A single arginine stands out among the many acidic side chains at this site on the target, a Rieske domain-containing protein. The binder is an antibody Fv, numbered sequentially along each chain. All structures and effects on binding here come from computation, not experiment.

Target sequence: MNTEIEPIHIGQEDDIEVGSVENFEHEEIDYAIFRLESGFFATQGHCVCADQTFLSESNVEGEELECASCGNTFSIVSGDPTSDLELPPLRIYEIYEEEGEIYLNL

Starting design: VH: EVQLQQSGAELVRPGALVKLSCKASGFTIRYQQMHWVKQRPEQGLEWIGWIFAKSGRTIYDPRFRGKASITADTSSNTAYLQLSSLTSEDAAVYYCATDIRKYYQALDYWGQGTTLTVSA VL: DIQMTQSPSSLFASLGGKVTITCKASQDVTRWLAWFQHKPGKGPRLLIHYASKLAPGIPSRFSGSGSGRDYSFSISNLEPEDIATYYCLQNYTRDTFGGGTKLEIK

The two are predicted to dock like this:
């Protein structure tokens, strides 16, 4: 067990275009990394639907994602469902920037 | 040594406002989600919310929206919990907590707690 | 909002014995479930994270298991220091504690 934590480097901010999403795998866990006009956001990598579709395959419009498989929508900022309000929210994570590099805060 | 040092006990009147503090040492809160937790006698632990100190972004349990306001000051390495419109239901011990060991993704460090008493 | 139902609310046990505590979530929390020990006058202590992983320095007589909505926590070879209140916490999103279990040893 490693008790010390190194920064989890995602990449450079220019690696992700505004309005797009990328998958990021760290220690066998997938994360979806979104770049919006307002900044970078991260969610769990898989939808809550039965197919557990990669959220990096989502359609992104504004601050909403639409799962490519089930078609449900969620807020990228809060993780809350926006179409079927009884769905569980997506787990969200914070991202921070240091000198043009982006890091995942778990 | 990692430590979260909370402010001392408070005795306040109903309807008042109070601001509790949680000062970190041994790490910077800049890159941390700083959480606050309420503990009432016989009612257990209730999560209030967190702040990500670098961005100032907050998330709250819906039951605490309008009651609690979480802030952070990275220059003093301190997180704050402000409680407004105090009632007897707000009398509790309040803890700050954070996840230092990111691998765990769980609250592994806790402050000692601050007792808030609301006079009848 | 995810509801956590923790059972039992209190229990009595013998030194050297074993106890099991359960938590049921109102929705799938995908193993984002932790267990804490809380003693009066101190902050809670993390015992188990991600359903089954021991926190550093926690003895192996503590264990956790489960998935989906159903989680269990056990203490074997009970010692006097184990007198405490135990809580589960879902940390999938907007953390929610279970109601707690007060353990007394006779």
């Amino acid at each position: 067990m490693n008790t010390e934590i190194e920064p989890i480097h995602i990449g450079q901010e220019d690696d992700i275009e505004v309005g797009s999403v990328e998958n990021f795998e760290h220690e066998e866990i997938d994360y979806a990394i979104f770049r919006l006009e307002s900044g970078f956001f991260a969610t769990q990598g898989h939808c809550v639907c039965a197919d557990q579709t990669f959220l990096s395959e989502s359609n992104v419009e504004g601050e909403e994602l639409e799962c490519a498989s089930c078609g449900n929508t969620f807020s990228i900022v809060s993780g809350d469902p926006t179409s079927d309000l009884e769905l569980p929210p997506l787990r969200i994570y914070e991202i921070y920037e240091e000198e043009g590099e982006i890091y995942l805060n778990l | 040594e990692v430590q979260l040092q909370q402010s001392g006990a408070e005795l306040v009147r109903p309807g008042a406002l109070v601001k509790l503090s949680c000062k970190a040492s041994g790490f910077t809160i800049r890159y941390q989600q700083m959480h606050w937790v309420k503990q009432r006698p016989e009612q257990g632990l209730e999560w209030i919310g967190w702040i990500f100190a670098k961005s100032g972004r907050t998330i709250y349990d819906p039951r605490f929206r309008g009651k609690a306001s979480i802030t952070a000051d990275t220059s003093s390495n301190t997180a704050y919990l402000q409680l407004s419109s105090l009632t007897s239901e707000d009398a509790a011990v309040y803890y700050c907590a954070t996840d230092i060991r990111k691998y765990y993704q769980a609250l592994d460090y806790w402050g000692q707690g601050t007792t808030l008493t609301v006079s009848a | 909002d995810i509801q956590m139902t923790q059972s039992p609310s209190s229990l009595f046990a013998s030194l050297g014995g074993k106890v099991t505590i359960t938590c049921k979530a109102s929705q799938d929390v995908t193993r984002w479930l932790a267990w804490f020990q809380h003693k009066p006058g101190k902050g809670p202590r993390l015992l188990i994270h991600y359903a089954s992983k021991l926190a550093p320095g926690i003895p192996s007589r503590f264990s956790g298991s489960g998935s989906g909505r159903d989680y269990s926590f056990s203490i074997s070879n009970l010692e006097p220091e184990d007198i405490a209140t135990y809580y589960c916490l879902q940390n999938y999103t907007r953390d929610t504690f279970g109601g707690g279990t007060k353990l007394e040893i006779k």

That arginine, target Arg91, initially meets heavy Gln105 and light Trp32, Asn91 and Tyr92. Nearby, heavy CDR-H1 and CDR-H2 cover the strand bearing target Glu94 and Tyr96. The starting design is the current lead.

Trial 1. Flagging heavy p.Tyr31Lys: probably much looser than the current lead. This CDR-H1 tyrosine rests against target Tyr96 and hydrogen-bonds to target Glu98, whereas the lysine variant has no reliable pose. A positive charge apparently does not make up for the ring, even beside a glutamate.

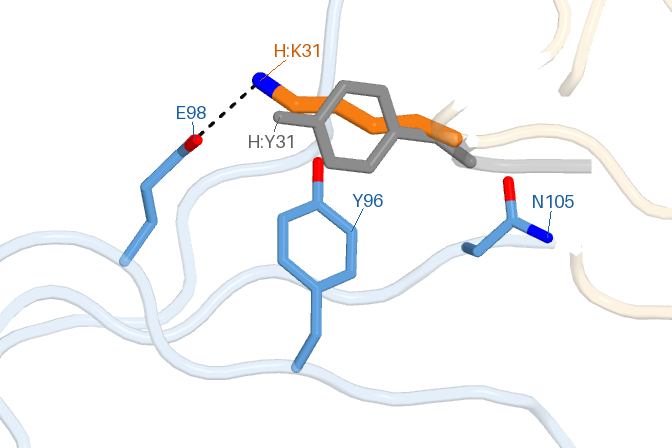
Heavy p.Tyr31Lys near target Tyr96, Glu98 and Asn105, with the old side chain gray, the new one orange and target residues blue. In every panel, a dashed line is a polar contact in that particular model; the discussion ignores those that don't recur across predictions.

Trial 2. In silico, the affinity of the variant with heavy p.Phe52Arg, p.Ile100Phe and p.Gln105Val falls far below the current lead's. In the lead, heavy Phe52 of CDR-H2 lies against target Glu94, Tyr96 and Asn105. In CDR-H3, Ile100 grazes target Ile5, and Gln105 hydrogen-bonds to target Arg91 and touches Leu106. Valine cannot make that side-chain bond, but the variant's placement is uncertain and no substitution can be singled out.

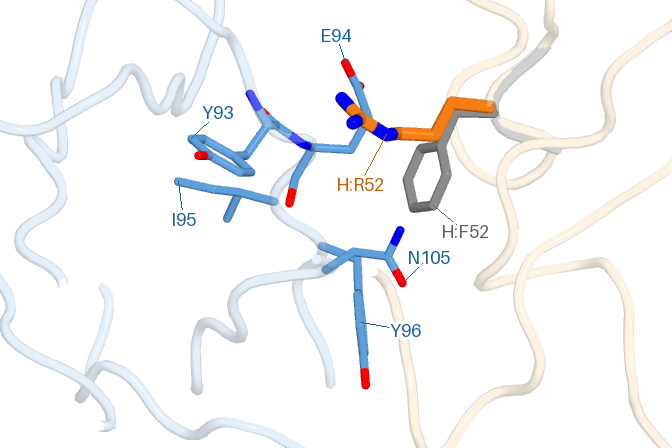
Heavy p.Phe52Arg, laid onto the earlier pose, near target Glu94, Tyr96 and Asn105.

Trial 3. Introduced alone, heavy p.Phe52Asn is a large predicted setback for binding. No dependable pose emerges. A short, polar amide plausibly covers target Glu94, Tyr96 and Asn105 less well than the phenyl ring does.

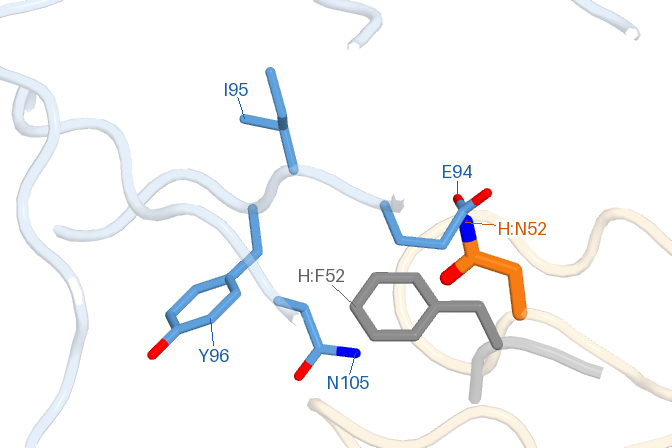
Heavy p.Phe52Asn, laid onto the earlier pose, beside target Glu94, Tyr96 and Asn105.

Trial 4. For this binder, heavy p.Phe52Met is expected to hinder binding severely. Methionine is nonpolar but flexible, and the ring's contacts again give way to an uncertain placement. Hydrophobicity alone seems insufficient here.

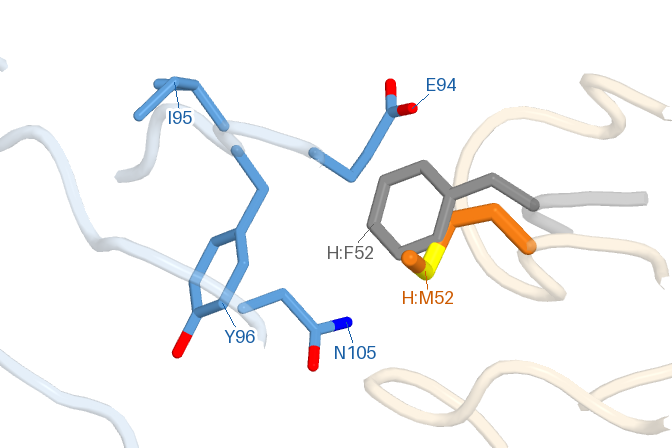
Heavy p.Phe52Met with target Glu94, Tyr96 and Asn105.

Trial 5. Flagging heavy p.Arg101Asp: probably much tighter than the current lead. Neither residue at this CDR-H3 position makes steady contact with the target, but the pose shifts. Heavy Trp50 now meets target Ile92, heavy framework Arg65 forms a salt bridge with target Asp80, and heavy Gln105 hydrogen-bonds to target Tyr93. Heavy Tyr31 loses its bond to target Glu98, heavy Gln33 leaves target Glu94, and heavy Lys102 leaves target Ile5.

Adding negative charge against an acidic target is an unexpected gain. The effect is presumably indirect, perhaps through the shape of a loop that had arginine and lysine side by side. This variant becomes the current lead.

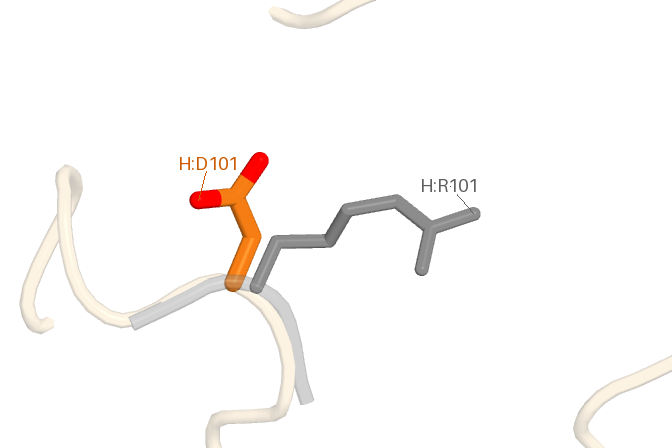
Heavy p.Arg101Asp, with the old binder laid onto the new pose and no target residue close enough to draw.

Trial 6. In silico, the heavy p.Phe52Thr variant's affinity declines steeply relative to the current lead. The ring still lies on target Glu94, Tyr96 and Asn105 in the lead, and the threonine variant cannot be placed with confidence. Its small, branched, partly polar side chain may fit that surface poorly.

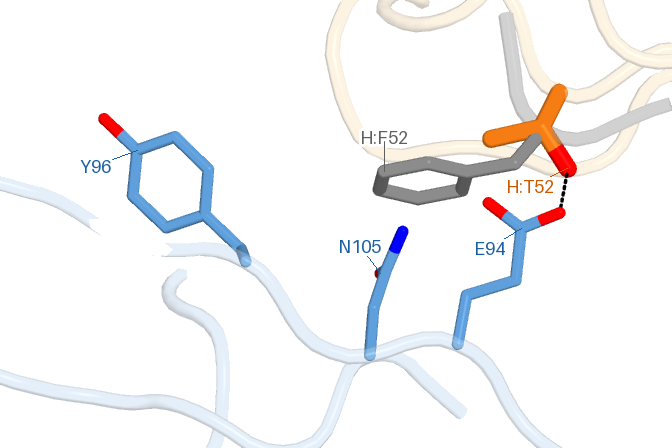
Heavy p.Phe52Thr near target Glu94, Tyr96 and Asn105.

Trial 7. Introduced into this binder, heavy p.Phe52Tyr is a major setback for modelled binding. One added hydroxyl yields a different pose. The tyrosine hydrogen-bonds to the backbone of target Ala50 and rests on target Gln52, away from the strand that phenylalanine covers. A new hydrogen bond is no sign of progress when it comes with losing the original arrangement.

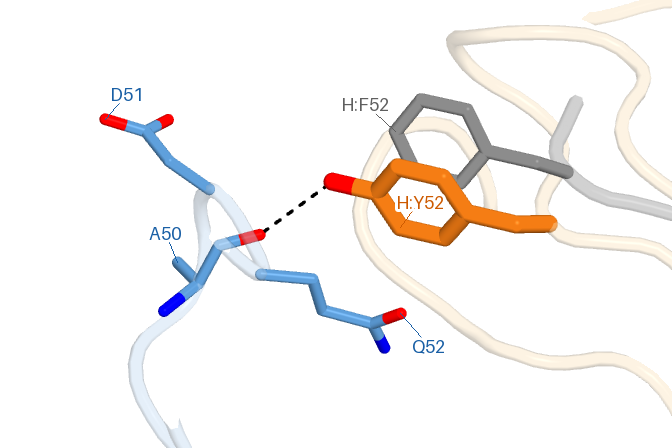
Heavy p.Phe52Tyr, with the old binder laid onto the new pose, near target Ala50, Asp51 and Gln52.

Trial 8. For this binder, heavy p.Tyr103Leu is predicted to help binding greatly. The CDR-H3 tyrosine only brushes target Glu27, while leucine settles against both Glu27 and Ile29. A compact aliphatic side chain probably fits better against the isoleucine and the glutamate's carbon stem. Heavy Lys102 regains target Ile5, heavy Gln105 gains a hydrogen bond to target Arg91, and light Asp1 pairs backbones with target Glu86. Light Thr93 loses its backbone bond to target Arg91. The current lead now carries heavy Asp101 and Leu103.

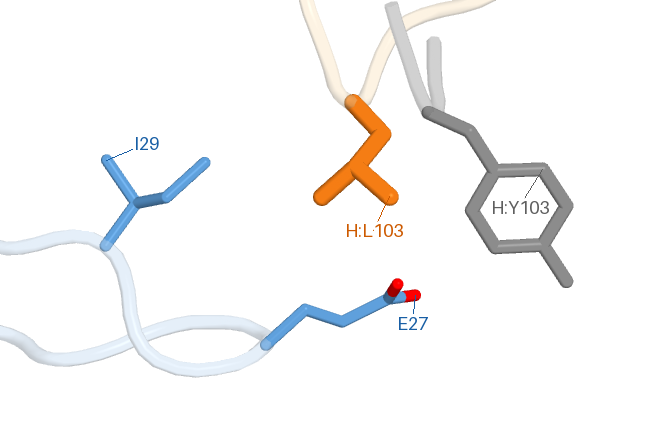
Heavy p.Tyr103Leu with target Glu27 and Ile29.

Trial 9. Flagging heavy p.Gln33His and p.Arg57Glu with light p.Asn91Trp: probably far looser than the current lead. In the lead, heavy Gln33 touches target Leu106 and light Asn91 grazes target Arg91. Heavy Arg57 of CDR-H2 lies against target Phe41 and Glu94, forms a salt bridge with the latter and bonds to the Val77 backbone. The variant has no credible pose. Placing glutamate opposite glutamate is a likely cause, though it is not tested alone.

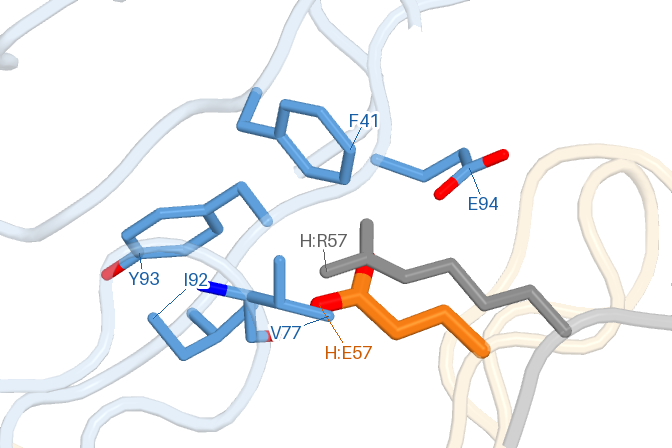
Heavy p.Arg57Glu, laid onto the earlier pose, near target Phe41, Val77 and Glu94.

Trial 10. In silico, heavy p.Tyr31Gln, p.Trp50Thr and p.Phe52Leu together put affinity far below the current lead's. The lead's three rings cover much of the site: Tyr31 on target Glu4, Pro7 and Tyr96, Trp50 on target Ile92, and Phe52 on target Glu94 and Asn105. In the shifted pose, the glutamine just reaches target Ala50 and the other replacements hold no steady contact. Heavy Gln105 loses its bonds to target Tyr31 and Tyr93, although light Asn91 gains a backbone bond to target Arg91. Removing so much ring surface at once probably unseats the heavy chain.

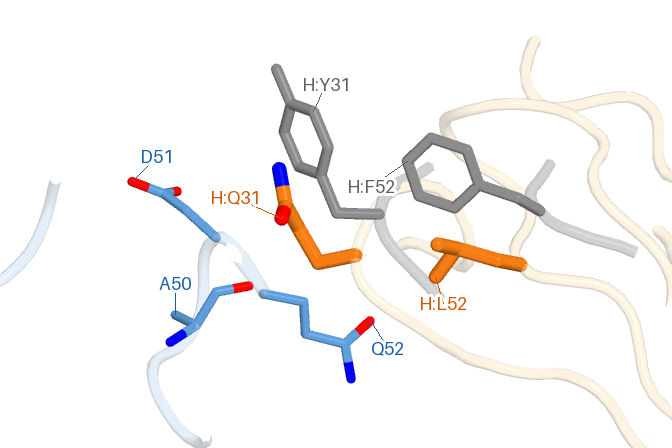
Heavy p.Tyr31Gln and p.Phe52Leu, with the old binder laid onto the new pose, near target Ala50, Asp51 and Gln52.

Trial 11. Introduced together, heavy p.Gly26Gln and p.Phe52Asp with light p.Asn91Ile are a large computed setback for binding. Heavy Gly26 in CDR-H1 uses its backbone to bond with target Asn2 and Thr3, an arrangement a side chain could disturb. The aspartate would put negative charge beside target Glu94, while light Asn91 has little contact to lose. With no trustworthy pose, these effects cannot be separated.

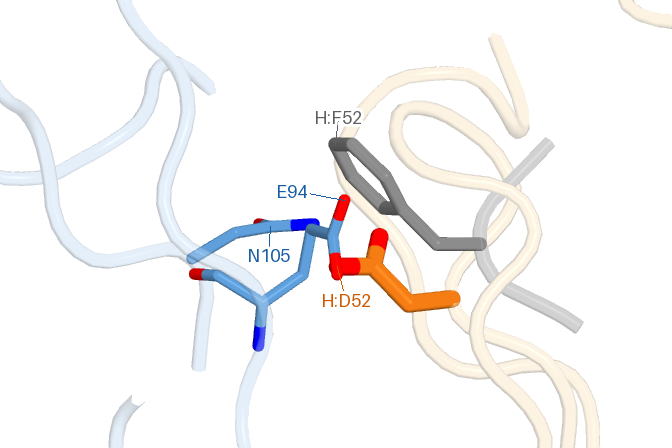
Heavy p.Phe52Asp, laid onto the earlier pose, beside target Glu94 and Asn105.

Trial 12. For this binder, heavy p.Arg57Lys with light p.Asn91Asp and p.Arg94Ile is expected to hinder binding badly. The variant's pose is unresolved. Light Arg94 in CDR-L3 had formed a salt bridge with target Asp80, bonded to the backbones of target Ser78 and Pro89, and rested on that proline. Isoleucine cannot supply the charge. Lysine keeps it at heavy 57, but may not bridge target Glu94 and Val77 as a guanidinium group can. Neither explanation is isolated.

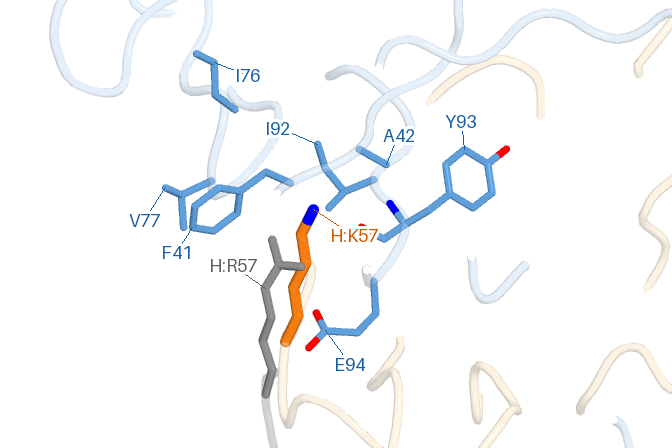
Heavy p.Arg57Lys, laid onto the earlier pose, near target Phe41, Val77 and Glu94.

Trial 13. Flagging heavy p.Lys102Trp with light p.Thr93Asp and p.Arg94Trp: probably much looser than the current lead. Heavy Lys102 lies along target Ile5 and Leu106 and bonds to the Leu106 backbone, while light Thr93 touches target Val48 and Pro88. The substitutions add two bulky rings, set a charge against a nonpolar patch and remove light Arg94's salt bridge. Any of these could explain why no convincing pose remains.

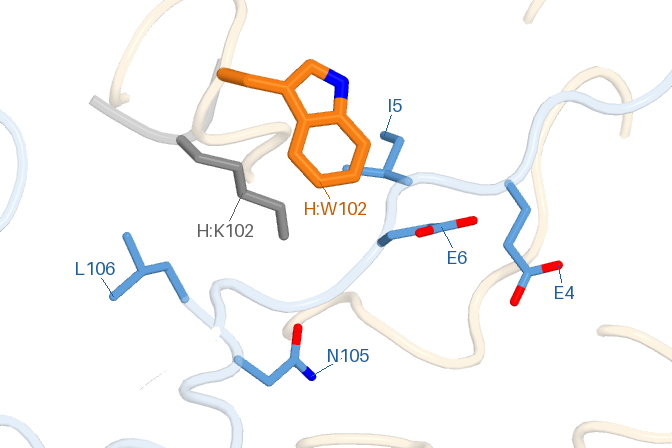
Heavy p.Lys102Trp, laid onto the earlier pose, near target Ile5, Asn105 and Leu106.

Trial 14. In silico, the variant with heavy p.Tyr31Arg and p.Leu103Ser plus light p.Arg94Lys drops sharply in affinity relative to the current lead. Heavy Arg31 forms salt bridges with target Glu4 and Glu98 and keeps contact with Tyr96, but no longer covers Pro7. Heavy Ser103 loses target Ile29 and scarcely reaches Glu27. Light Lys94 holds target Pro89 but lets go of Ser78 and Asp80. Elsewhere, heavy Phe52 regains target Tyr96 and light Tyr92 leaves target Gln52. The new salt bridges apparently cannot offset the combined losses.

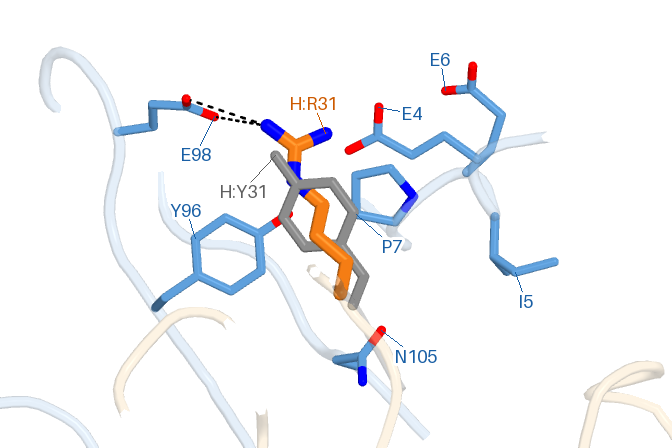
Heavy p.Tyr31Arg with target Glu4, Pro7, Tyr96 and Glu98.

Trial 15. Introduced into this binder, heavy p.Phe52Pro with light p.Tyr92Phe and p.Asp95Gly is a predicted improvement for binding. Proline keeps contact with target Glu94 and gives up Asn105. In CDR-L3, light Phe92 loses the tyrosine's bond to the target Cys47 backbone, retains Gln44 and Gln52, and adds nonpolar contact with Val48. Light Gly95 gives up the aspartate's salt bridge to target Arg91. Heavy Ile59 gains target Ser78, while heavy Arg57 stops lying against target Glu94 but keeps that salt bridge.

The contacts do not fully explain the gain, and no substitution can take sole credit. Proline's rigidity may suit CDR-H2, or the light-chain changes may compensate for it. All three are carried forward.

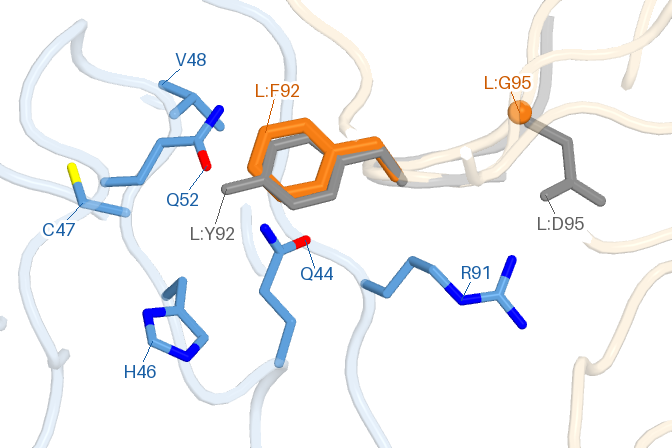
Light p.Tyr92Phe and p.Asp95Gly near target Gln44, Cys47, Val48, Gln52 and Arg91.

This variant is the best overall, with a confidently modelled interface and much stronger predicted binding than the start. It carries heavy p.Phe52Pro, p.Arg101Asp and p.Tyr103Leu, and light p.Tyr92Phe and p.Asp95Gly.

Final design: VH: EVQLQQSGAELVRPGALVKLSCKASGFTIRYQQMHWVKQRPEQGLEWIGWIPAKSGRTIYDPRFRGKASITADTSSNTAYLQLSSLTSEDAAVYYCATDIDKLYQALDYWGQGTTLTVSA VL: DIQMTQSPSSLFASLGGKVTITCKASQDVTRWLAWFQHKPGKGPRLLIHYASKLAPGIPSRFSGSGSGRDYSFSISNLEPEDIATYYCLQNFTRGTFGGGTKLEIK

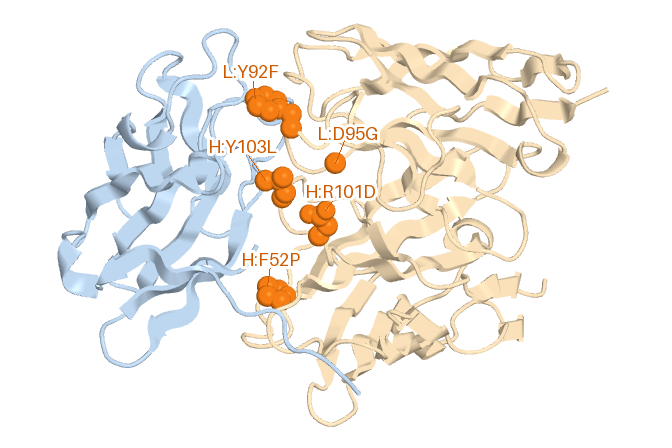
The final complex, with the target pale blue, the binder pale orange and side chains that differ from the start as orange spheres.

For this target, the predictions favor nonpolar packing bordered by well-placed arginines. The best-supported choices are leucine at heavy 103 against target Glu27 and Ile29, aspartate at the non-contacting heavy 101, and tyrosine at heavy 31 over target Tyr96. Heavy 52, beside target Glu94, is selective: phenylalanine beats every single replacement tried, and proline succeeds only as tested with light Phe92 and Gly95.

Other preferences rest on contacts and combined substitutions. The models favor arginine at heavy 57 for target Glu94, and at heavy 65 and light 94 for target Asp80. They retain heavy Trp50 on target Ile92, heavy Lys102 at target Leu106, heavy Gly26 along the target's N-terminus, and light Phe92 and Thr93 against target Val48. Target Arg91 is met by the neutral hydrogen bonds of heavy Gln105, with no salt bridge in the final design. The predictions argue against stripping the heavy-chain rings together, placing acids beside target Glu94, assuming lysine can replace arginine, or adding positive charge merely because the target is acidic.